# Fitting an antibody Fv to a mixed helix and loop surface on a UspA domain

This site poses a problem of mixed chemistry. Leucines and a valine on helical surfaces lie among glutamine, glutamates and lysines, so a binder has to cover nonpolar patches while giving nearby polar groups a partner or access to water. The target is a UspA domain-containing protein from Annelida. All structures and binding outcomes here were computed, and none was checked by experiment.

Target sequence: MKKVLIPIDWSDNAERAFDWYVYHLHRKGITVILSHFIEASKEKELREKQEKLQELQEVYENRLLQLKIEYLWLTGHGGSPGEFIVKTAHAEQVDMIIMGARGLCKIKKTILGSVSDYVIQKAKQPVLICKKS

Starting Fv: VH: DVQLQESGPSLVKPSQTLSLTCSVTGDSITRLLWSWIRKFPGNRLEYMGYVFLNGDTDYNPSLKSRISITRDTSKNQYYLDLNSVTTEDTATYYCANGPLVYWGQGTLVTVSA VL: DIVLTQSPATLSVTPGNSVSLSCRASQSVGKKVHWYQQKSHESPRLLIKAASKLVSGIPSRFSGSGSGTDFTLSINSVETEDFGMYFCQQFFTDPDTFGGGTKLEIK

Backbone model:
């Protein structure tokens, strides 16, 4: 395994997936592709989200530097979060996609949210879903 | 805030093992990456190696046959053992939370007959 | 191993003037260079990460630039507390290596 894709945001679910990966799967030589999808339809909203995005990026980049983990930071906008994840995984030729699950009781009787459900169905790479334990 | 403090002997004889302890407060050594670095007379710095949050180690190849980095998570301490020392191992030894933010104060170890 | 060459070895400056410190790598390291300050009887302090990212809490008079083989640490309007040793470090390939340092001293 040489590349993994970990979509992130400010959610606890994304943070748990990242932490789980680092503790259980990470080995020297693996590059972590961090991705974030920006949902914005107006320039003012995009500017506000870009400022918050810089904070998110800095938090994760500082952790990766402290852990000596090789990484790439990628963002996208337009379209949907699931499409961005699938396209990024293909373009970067990742070996695995690692995502958090949304809460089971809020969305469906399945453990999946709409984004993770789309990714599992469309991605050609293995997808690991980190559940809240 | 994270704080690191080195402890151990200041004088070691040639051919012996240099053993140092880093005591960490303010964070768990199971969460981050923990390093040993040394500074020789003349201000040359050398990155010696680290222990990763899962216990894996990585060592500078120049030291690989002589170096061991271990930890005791119950004491929140990690350790340096450097075997078969010579006078060329005389240096100030630092423990650090990776090379980024937090360093101990350093401890001078002299290797002398 | 990647050799980092820092120049000058010693730089004498009057407080209030600006200076630039050079770090040159023996091969390209991208932007994977850190800069440290070490004052007498203190441990090193990280100033700049990844060539140009100023660390939180470090005065804005410090800045870093460069990529590939040539890197620069700049101090705009040097203050008396800035005197000491400055080291660059590459983390592009193992083992990590450090430059020989530049001593910044009062003129």
């Amino acid at each position: 395994m040489k590349k993994v894709l970990i979509p992130i945001d400010w959610s606890d679910n994304a943070e748990r997936a990242f932490d789980w990966y680092v503790y259980h799967l990470h080995r020297k030589g693996i590059t972590v592709i961090l991705s974030h999808f920006i949902e914005a339809s107006k320039e003012k909203e995009l500017r506000e989200k870009q400022e918050k995005l810089q904070e998110l990026q800095e938090v994760y980049e500082n952790r990766l530097l402290q852990l000596k983990i090789e990484y790439l930071w990628l963002t996208g906008h337009g379209g949907s979060p699931g499409e961005f994840i699938v396209k990024t995984a293909h373009a970067e030729q990742v070996d695995m996609i690692i995502m958090g699950a949304r809460g089971l009781c809020k969305i469906k009787k399945t453990i999946l949210g709409s984004v993770s459900d789309y990714v599992i169905q469309k991605a050609k790479q293995p997808v690991l879903i980190c559940k809240k334990s | 805030d994270v704080q690191l403090q080195e402890s151990g002997p200041s004088l070691v004889k040639p051919s012996q093992t240099l053993s140092l302890t880093c005591s960490v407060t303010g964070d768990s050594i199971t969460r981050l990456l923990w390093s040993w670095i040394r500074k020789f007379p003349g201000n040359r710095l050398e990155y010696m190696g680290y222990v990763f949050l899962n216990g894996d180690t990585d060592y500078n190849p120049s030291l690989k046959s002589r170096i061991s980095i271990t930890r005791d998570t119950s004491k929140n301490q990690y350790y340096l053992d450097l075997n078969s020392v010579t006078t060329e191992d005389t240096a100030t030894y630092y423990c650090a939370n990776g090379p980024l933010v937090y360093w101990g104060q350093g401890t001078l170890v002299t290797v002398s007959a | 191993d990647i050799v980092l060459t820092q120049s000058p070895a010693t730089l004498s400056v009057t407080p209030g003037n600006s200076v630039s410190l050079s770090c040159r790598a023996s091969q390209s390291v991208g932007k994977k260079v850190h800069w440290y300050q070490q004052k007498s009887h203190e441990s090193p302090r990280l100033l700049i990460k990844a060539a140009s990212k100023l660390v939180s809490g470090i005065p804005s008079r410090f800045s870093g630039s460069g990529s590939g083989t040539d890197f620069t640490l700049s101090i705009n309007s040097v203050e008396t507390e800035d005197f000491g040793m400055y080291f660059c470090q590459q983390f592009f390939t193992d083992p990590d290596t450090f430059g020989g340092g530049t001593k910044l001293e009062i003129k």

HC and LC mark the binder's heavy and light chains, and residues with neither label belong to the target. Numbering is sequential along each chain.

In the starting model, HC Leu33, Tyr50, Phe52 and Leu53 covered a patch formed by Val22, Tyr23, His26, Leu67 and Lys68. HC Leu100 and LC Phe91 rested against Leu65. Salt bridges joined HC Asp58 and LC Asp94 to Lys28, LC Asp96 to Lys68, LC Lys32 to Glu70, and LC Lys53 to Glu61. This design served as the current lead until a candidate improved on it.

## CDR-H3, the CDR-H2 tip and the light chain loops

The first candidate, HC Leu100Trp/LC Lys53His/LC Asp96Tyr, was predicted to weaken binding. It could not be placed reliably on the target, so its contacts are unknown. Histidine and tyrosine lack the full charges that had paired with Glu61 and Lys68, a plausible cost, and tryptophan needs more room than the leucine beside Leu65 and Gln66.

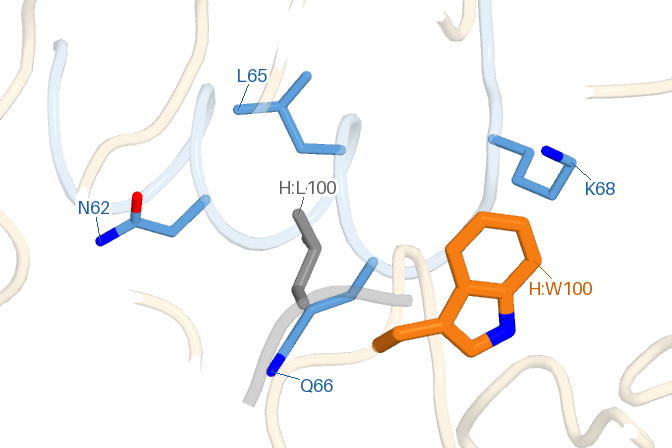
HC Leu100Trp, overlaid on the earlier pose near Asn62, Leu65, Gln66 and Lys68, with the old side chain gray, the new one orange and target residues blue. Only one of the repeated predictions is pictured each time, with dashes for its possible hydrogen bonds; the description keeps to bonds found in a majority of the models.

HC Leu53Phe/HC Leu100Val/LC Asp94Ile was predicted to weaken binding sharply, again without a dependable model of the complex. HC Leu53 had fitted against Val22, Tyr23 and Leu67, where a rigid ring may sit poorly. Valine also shortened the reach toward Leu65, and isoleucine could not form a salt bridge with Lys28.

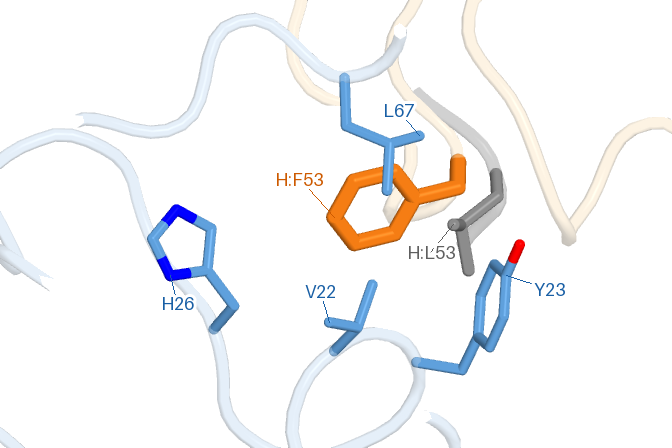
HC Leu53Phe with Val22, Tyr23, His26 and Leu67.

A large predicted loss of binding also followed HC Leu53Met/HC Asn54Pro/LC Phe91Leu. Its placement was uncertain. The replacements altered side chains that had covered the Val22 patch and Leu65, while proline may have distorted the CDR-H2 turn where asparagine had grazed Tyr23 and His26.

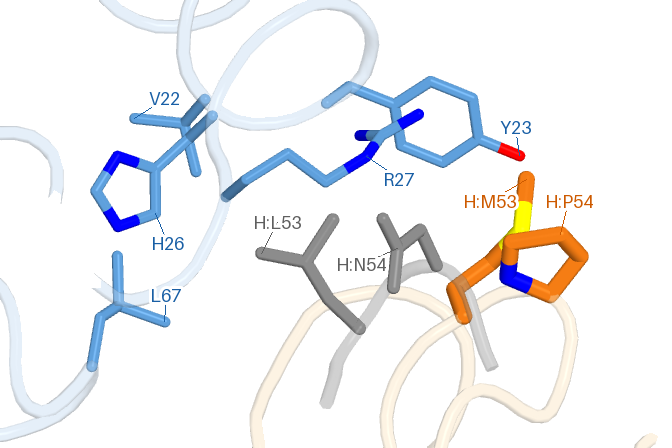
HC Leu53Met/HC Asn54Pro, overlaid on the earlier pose beside Val22, Tyr23, His26, Arg27 and Leu67.

HC Leu32Phe/HC Asp56Ser/LC Phe91Tyr left predicted binding about level. Tyrosine kept a ring against Leu65, the new phenylalanine settled on Gln66, and serine gave up a marginal contact with Arg27. HC Phe52 reached Val22, and HC Asn54 lay against Tyr23 and hydrogen-bonded to its backbone, but these additions brought no net benefit.

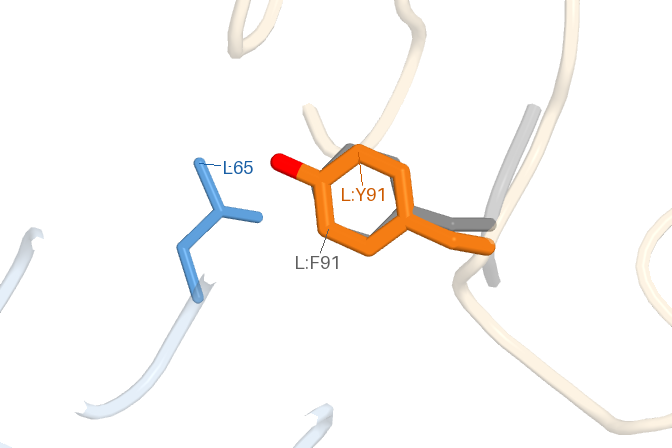
LC Phe91Tyr next to Leu65.

## The heavy chain around target Leu67 and Lys68

HC Leu33Met/HC Tyr50Gly/HC Val101Leu was predicted to weaken binding greatly, and no trustworthy arrangement emerged. HC Leu33 had touched Leu67 and Lys68, HC Tyr50 had lain against Lys68, and HC Val101 had lacked a steady partner. A lysine's hydrocarbon stem can rest against an aromatic ring, so glycine may have removed useful support.

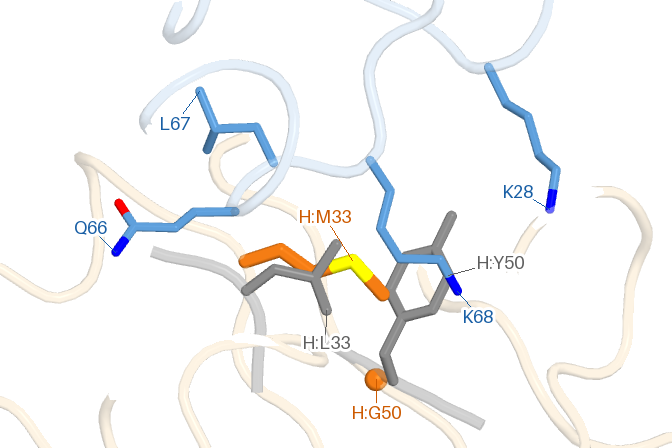
HC Leu33Met/HC Tyr50Gly with Lys28, Gln66, Leu67 and Lys68.

With HC Leu32Met/HC Asn54Leu/HC Leu100Tyr, the prediction was for weaker binding. Only HC Leu100 had made substantial contact, with Leu65 and Gln66, while the other positions had skimmed the target. The new complex was too uncertain to show which replacement mattered.

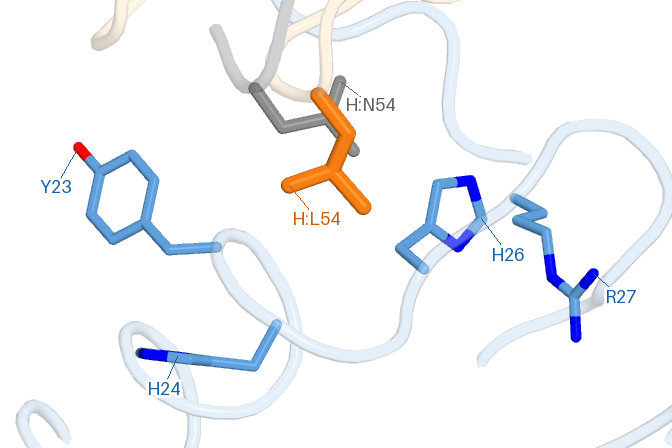
HC Asn54Leu near Tyr23, His24, His26 and Arg27.

HC Asn97Gly/HC Leu100Phe/LC Phe91Leu made little difference to predicted binding. Neither HC replacement held a steady contact, and LC Leu91 only brushed Lys68 instead of covering Leu65. The contacts do not explain why these losses were tolerated, but they suggest that neither HC Leu100 nor LC Phe91 was indispensable.

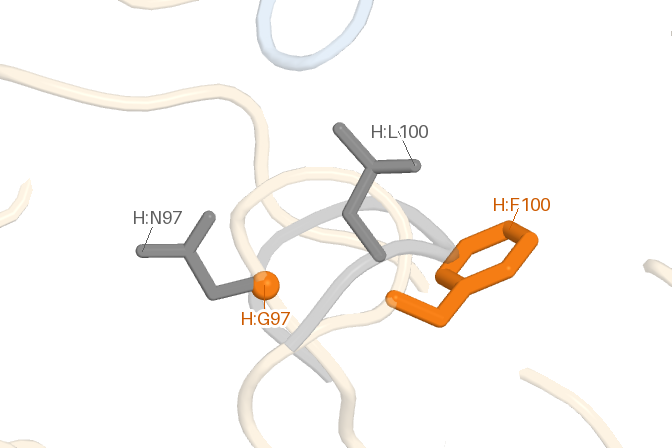
HC Leu100Phe/HC Asn97Gly, with the old binder overlaid on the new pose and no target residue near enough to draw.

HC Tyr50Phe/HC Asp58Lys/HC Leu100Pro was predicted to weaken binding. Phenylalanine preserved the contact with Lys68, but HC Lys58 put a positive charge beside Lys28 where a salt bridge had been, making repulsion a likely contributor. Proline also lost touch with Leu65 and Gln66. New contacts from HC Asn54 to Tyr23 and HC Val101 to Gln66 did not compensate.

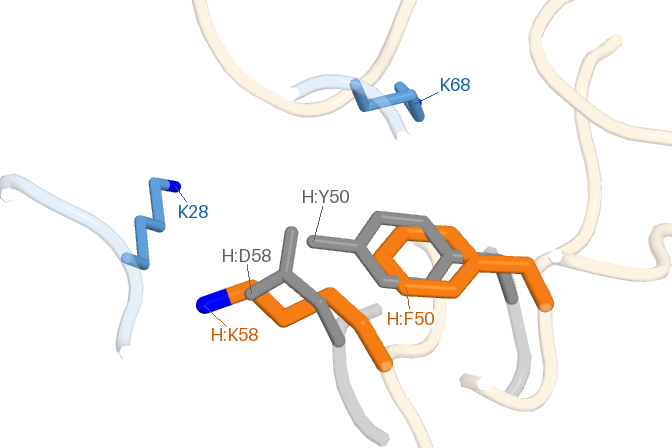
HC Tyr50Phe/HC Asp58Lys with Lys28 and Lys68.

## CDR-H2, CDR-L3 and their neighbours

Predicted binding fell steeply with HC Phe52Thr/LC Asp94Gln/LC Asp96Glu. The model gave no firm placement. Threonine is much smaller than the ring that had spanned His26 and Leu67, and glutamine removed a charge facing Lys28. Glutamate kept the charge that had paired with Lys68, though on a longer arm.

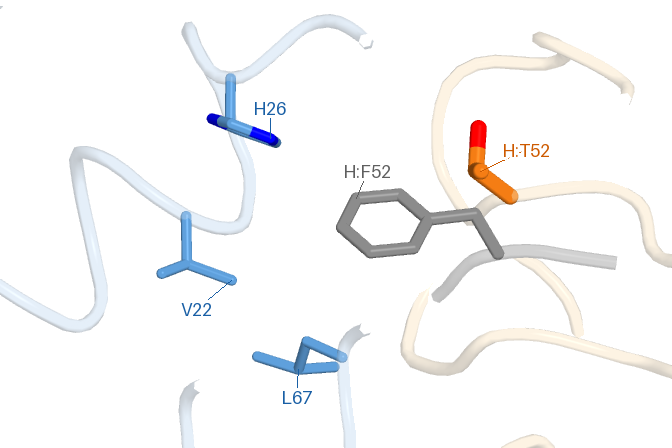
HC Phe52Thr with Val22, His26 and Leu67.

HC Asn54His/HC Asn97Thr/LC Asp96Thr was likewise predicted to bind far more weakly, with its position unresolved. The asparagines had made only glancing contacts, HC Asn54 with Tyr23 and His26 and HC Asn97 with Gln66. Losing the salt bridge from LC Asp96 to Lys68 is therefore a reasonable suspect, although it was not tested alone.

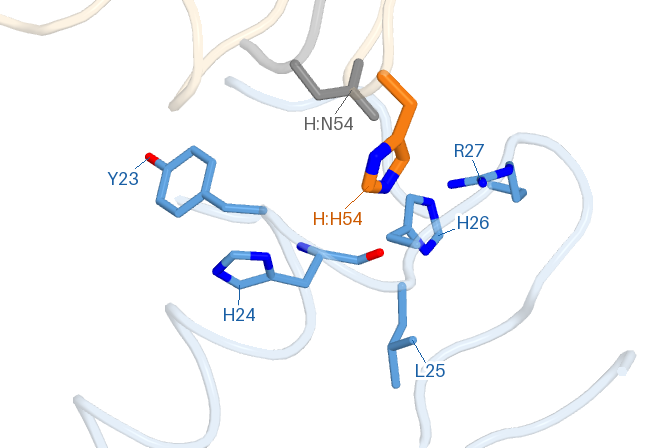
HC Asn54His beside Tyr23, His24, Leu25, His26 and Arg27.

For HC Leu32Glu/HC Leu33Met/HC Tyr50Ile, binding was predicted to be much weaker. No reliable complex was obtained. Glutamate introduced charge near Gln66 and Leu67, and isoleucine removed the ring against Lys68. As in the earlier HC Tyr50Gly candidate, HC Leu33Met came along, so the effects of those positions could not be separated.

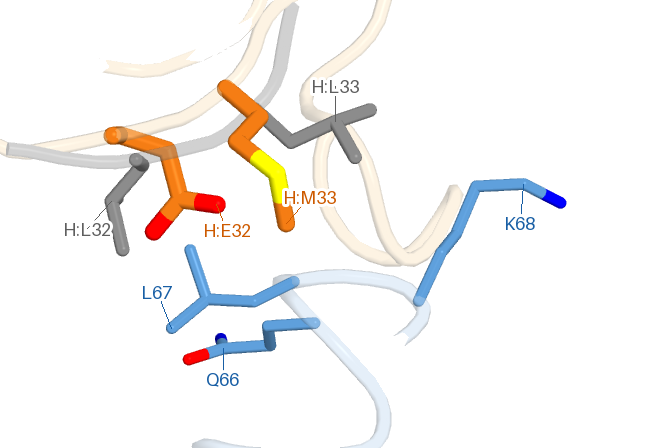
HC Leu33Met/HC Leu32Glu, overlaid on the earlier pose near Gln66, Leu67 and Lys68.

HC Asn54Ser/HC Val101Ala/LC Val33Leu had essentially no effect on predicted binding. Serine still grazed Tyr23, the other replaced positions had no steady target contact before or after, and HC Phe52 picked up Val22. These modest changes apparently left the working surface intact.

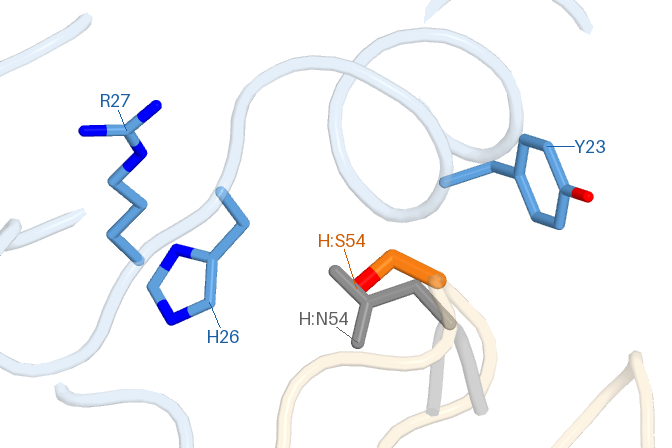
HC Asn54Ser near Tyr23, His26 and Arg27.

## CDR-H1 and CDR-H3 along target Gln66

HC Leu32Asn/HC Pro99Met/LC Phe92Lys was predicted to strengthen binding and became the current lead. Proline had made no steady contact, whereas the long, flexible methionine lay across Leu65 and Gln66. Leucine had only skimmed Gln66 and Leu67, but asparagine nestled against Gln66 and hydrogen-bonded to it and to Arg63. The backbone of HC Arg31 also bonded to Arg63, while LC position 92 stayed out of contact. Better coverage of this helix probably helped, though no single replacement could be credited.

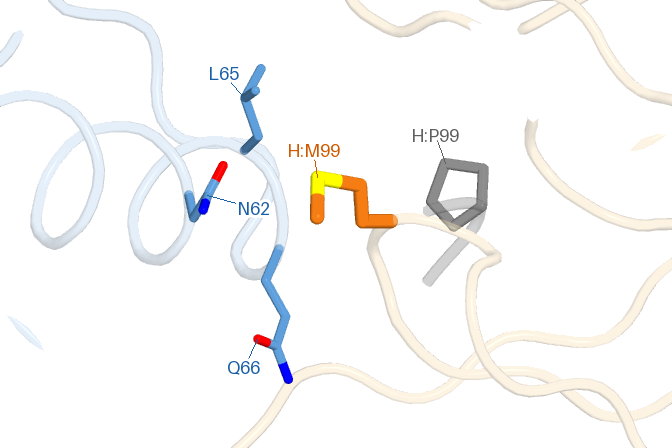
HC Pro99Met with Asn62, Leu65 and Gln66.

Built on that lead, HC Thr30Val/HC Gly98Asn/HC Met99Thr was predicted to weaken binding. Threonine failed to maintain methionine's contacts with Leu65 and Gln66, and the hydrogen bonds from HC Arg31 and Asn32 disappeared. HC Asn98 engaged Gln66 and its backbone more closely than glycine had, and valine grazed Tyr23 as before. The result fits a need for reach at HC position 99, without proving it.

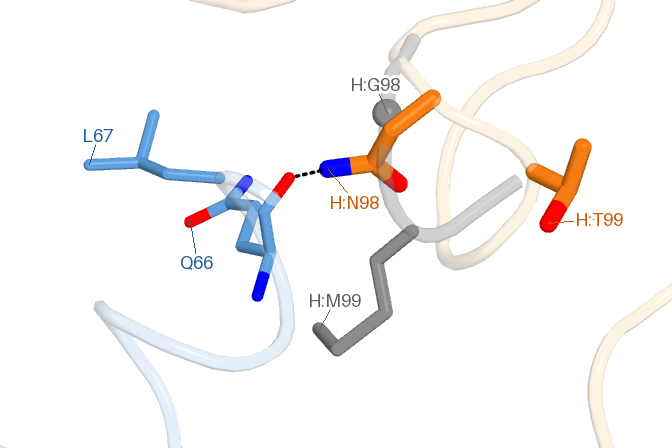
HC Met99Thr/HC Gly98Asn near Gln66 and Leu67, with the old binder overlaid on the new pose.

## The charged rim

HC Thr30Ser/HC Asp58Ser/LC Asp94Glu was predicted to bind about as well as the current lead. HC Ser58 traded a salt bridge for a hydrogen bond to Lys28, LC Glu94 kept its own bridge to that lysine, and HC Ser30 still brushed Tyr23. Gln66 lost its hydrogen bond to HC Asn32 but gained contact with HC Asn97 and bonds to the backbone of HC Gly98 and Met99. The gains and losses may have cancelled.

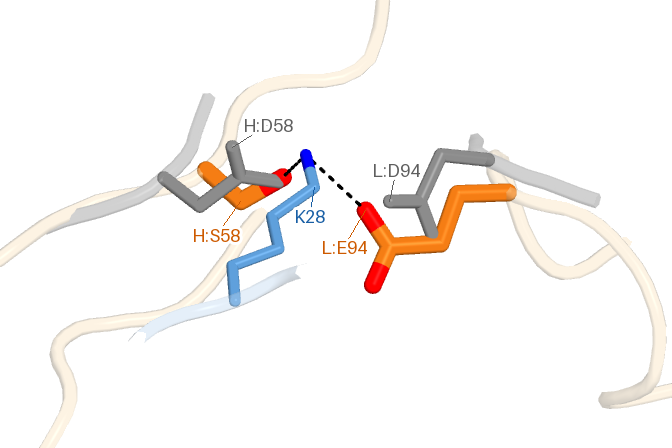
HC Asp58Ser/LC Asp94Glu with Lys28.

Predicted binding also held steady with HC Thr57Ile/LC Gly30Asn/LC Lys32Ala. The first two positions had no steady target contact in either form. Alanine removed the salt bridge to Glu70, suggesting that this pair contributed little, as is common where water competes for charged groups.

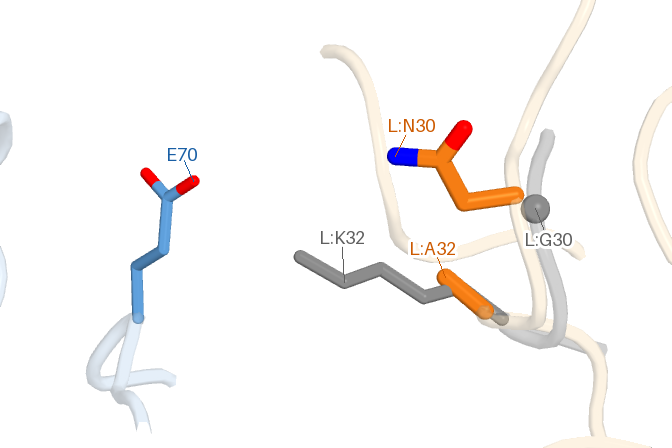
LC Lys32Ala/LC Gly30Asn near Glu70.

HC Thr30Ser/HC Val101Gln/LC Asp94Glu was predicted to strengthen binding and took over as the current lead. LC Glu94 retained the bridge to Lys28, HC Ser30 grazed Tyr23, and the backbone of HC Met99 gained a hydrogen bond to Gln66. The hydrogen bonds from HC Arg31 and Asn32 vanished, so they were evidently not essential. Relative to the earlier HC Thr30Ser/HC Asp58Ser/LC Asp94Glu candidate, the advantage could lie in keeping HC Asp58, adding HC Gln101, or both. Glutamine, like valine, made no steady target contact, so any effect it had was presumably indirect.

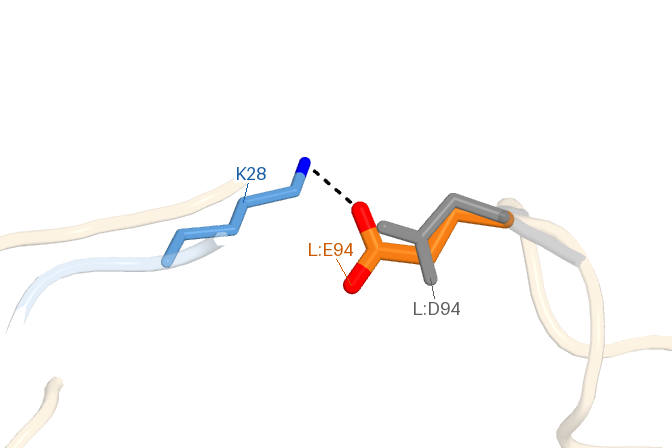
LC Asp94Glu with Lys28.

## The whole interface

That candidate was the best overall, carrying HC Thr30Ser/HC Leu32Asn/HC Pro99Met/HC Val101Gln/LC Phe92Lys/LC Asp94Glu. It was predicted to bind much more strongly than the starting Fv, although confidence in the modelled interface was only moderate.

Final Fv: VH: DVQLQESGPSLVKPSQTLSLTCSVTGDSISRNLWSWIRKFPGNRLEYMGYVFLNGDTDYNPSLKSRISITRDTSKNQYYLDLNSVTTEDTATYYCANGMLQYWGQGTLVTVSA VL: DIVLTQSPATLSVTPGNSVSLSCRASQSVGKKVHWYQQKSHESPRLLIKAASKLVSGIPSRFSGSGSGTDFTLSINSVETEDFGMYFCQQFKTEPDTFGGGTKLEIK

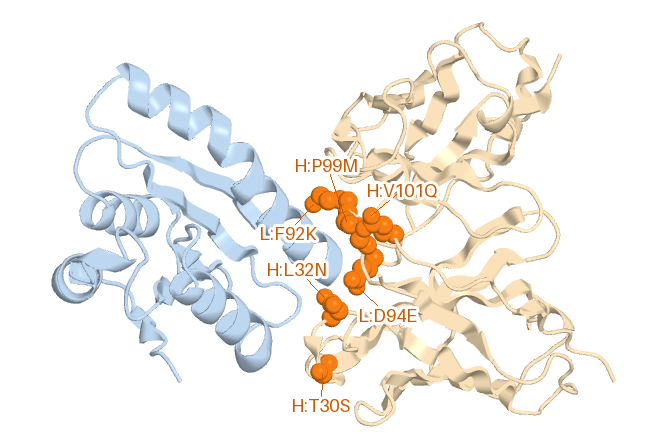
The final complex, with the target pale blue, the binder pale orange and side chains that differ from the start as orange spheres.

The predictions favored a nonpolar and aromatic core: leucines at HC 33 and 53 and rings at HC 50 and 52, covering Val22, Tyr23, His26, Leu67 and Lys68, with HC Tyr47 also against Lys68. Along Leu65 and Gln66, they favored a long nonpolar side chain such as HC Met99, with hydrogen bonds to Gln66 from its backbone and from HC Asn97.

Around that core, they favored acidic partners for the target's lysines, at HC 58 and LC 94 for Lys28 and at LC 96 for Lys68. LC Lys49 and Lys53 remained paired with Asn62 and Glu61, while the bridge to Glu70 appeared dispensable.

The changes to avoid, on these predictions, were a positive charge facing Lys28, neutral residues at LC 94 or 96, loss of the rings at HC 50 or 52, reshaping of the core leucines and a short side chain at HC 99. Every candidate combined several replacements, so each of these preferences remains an inference.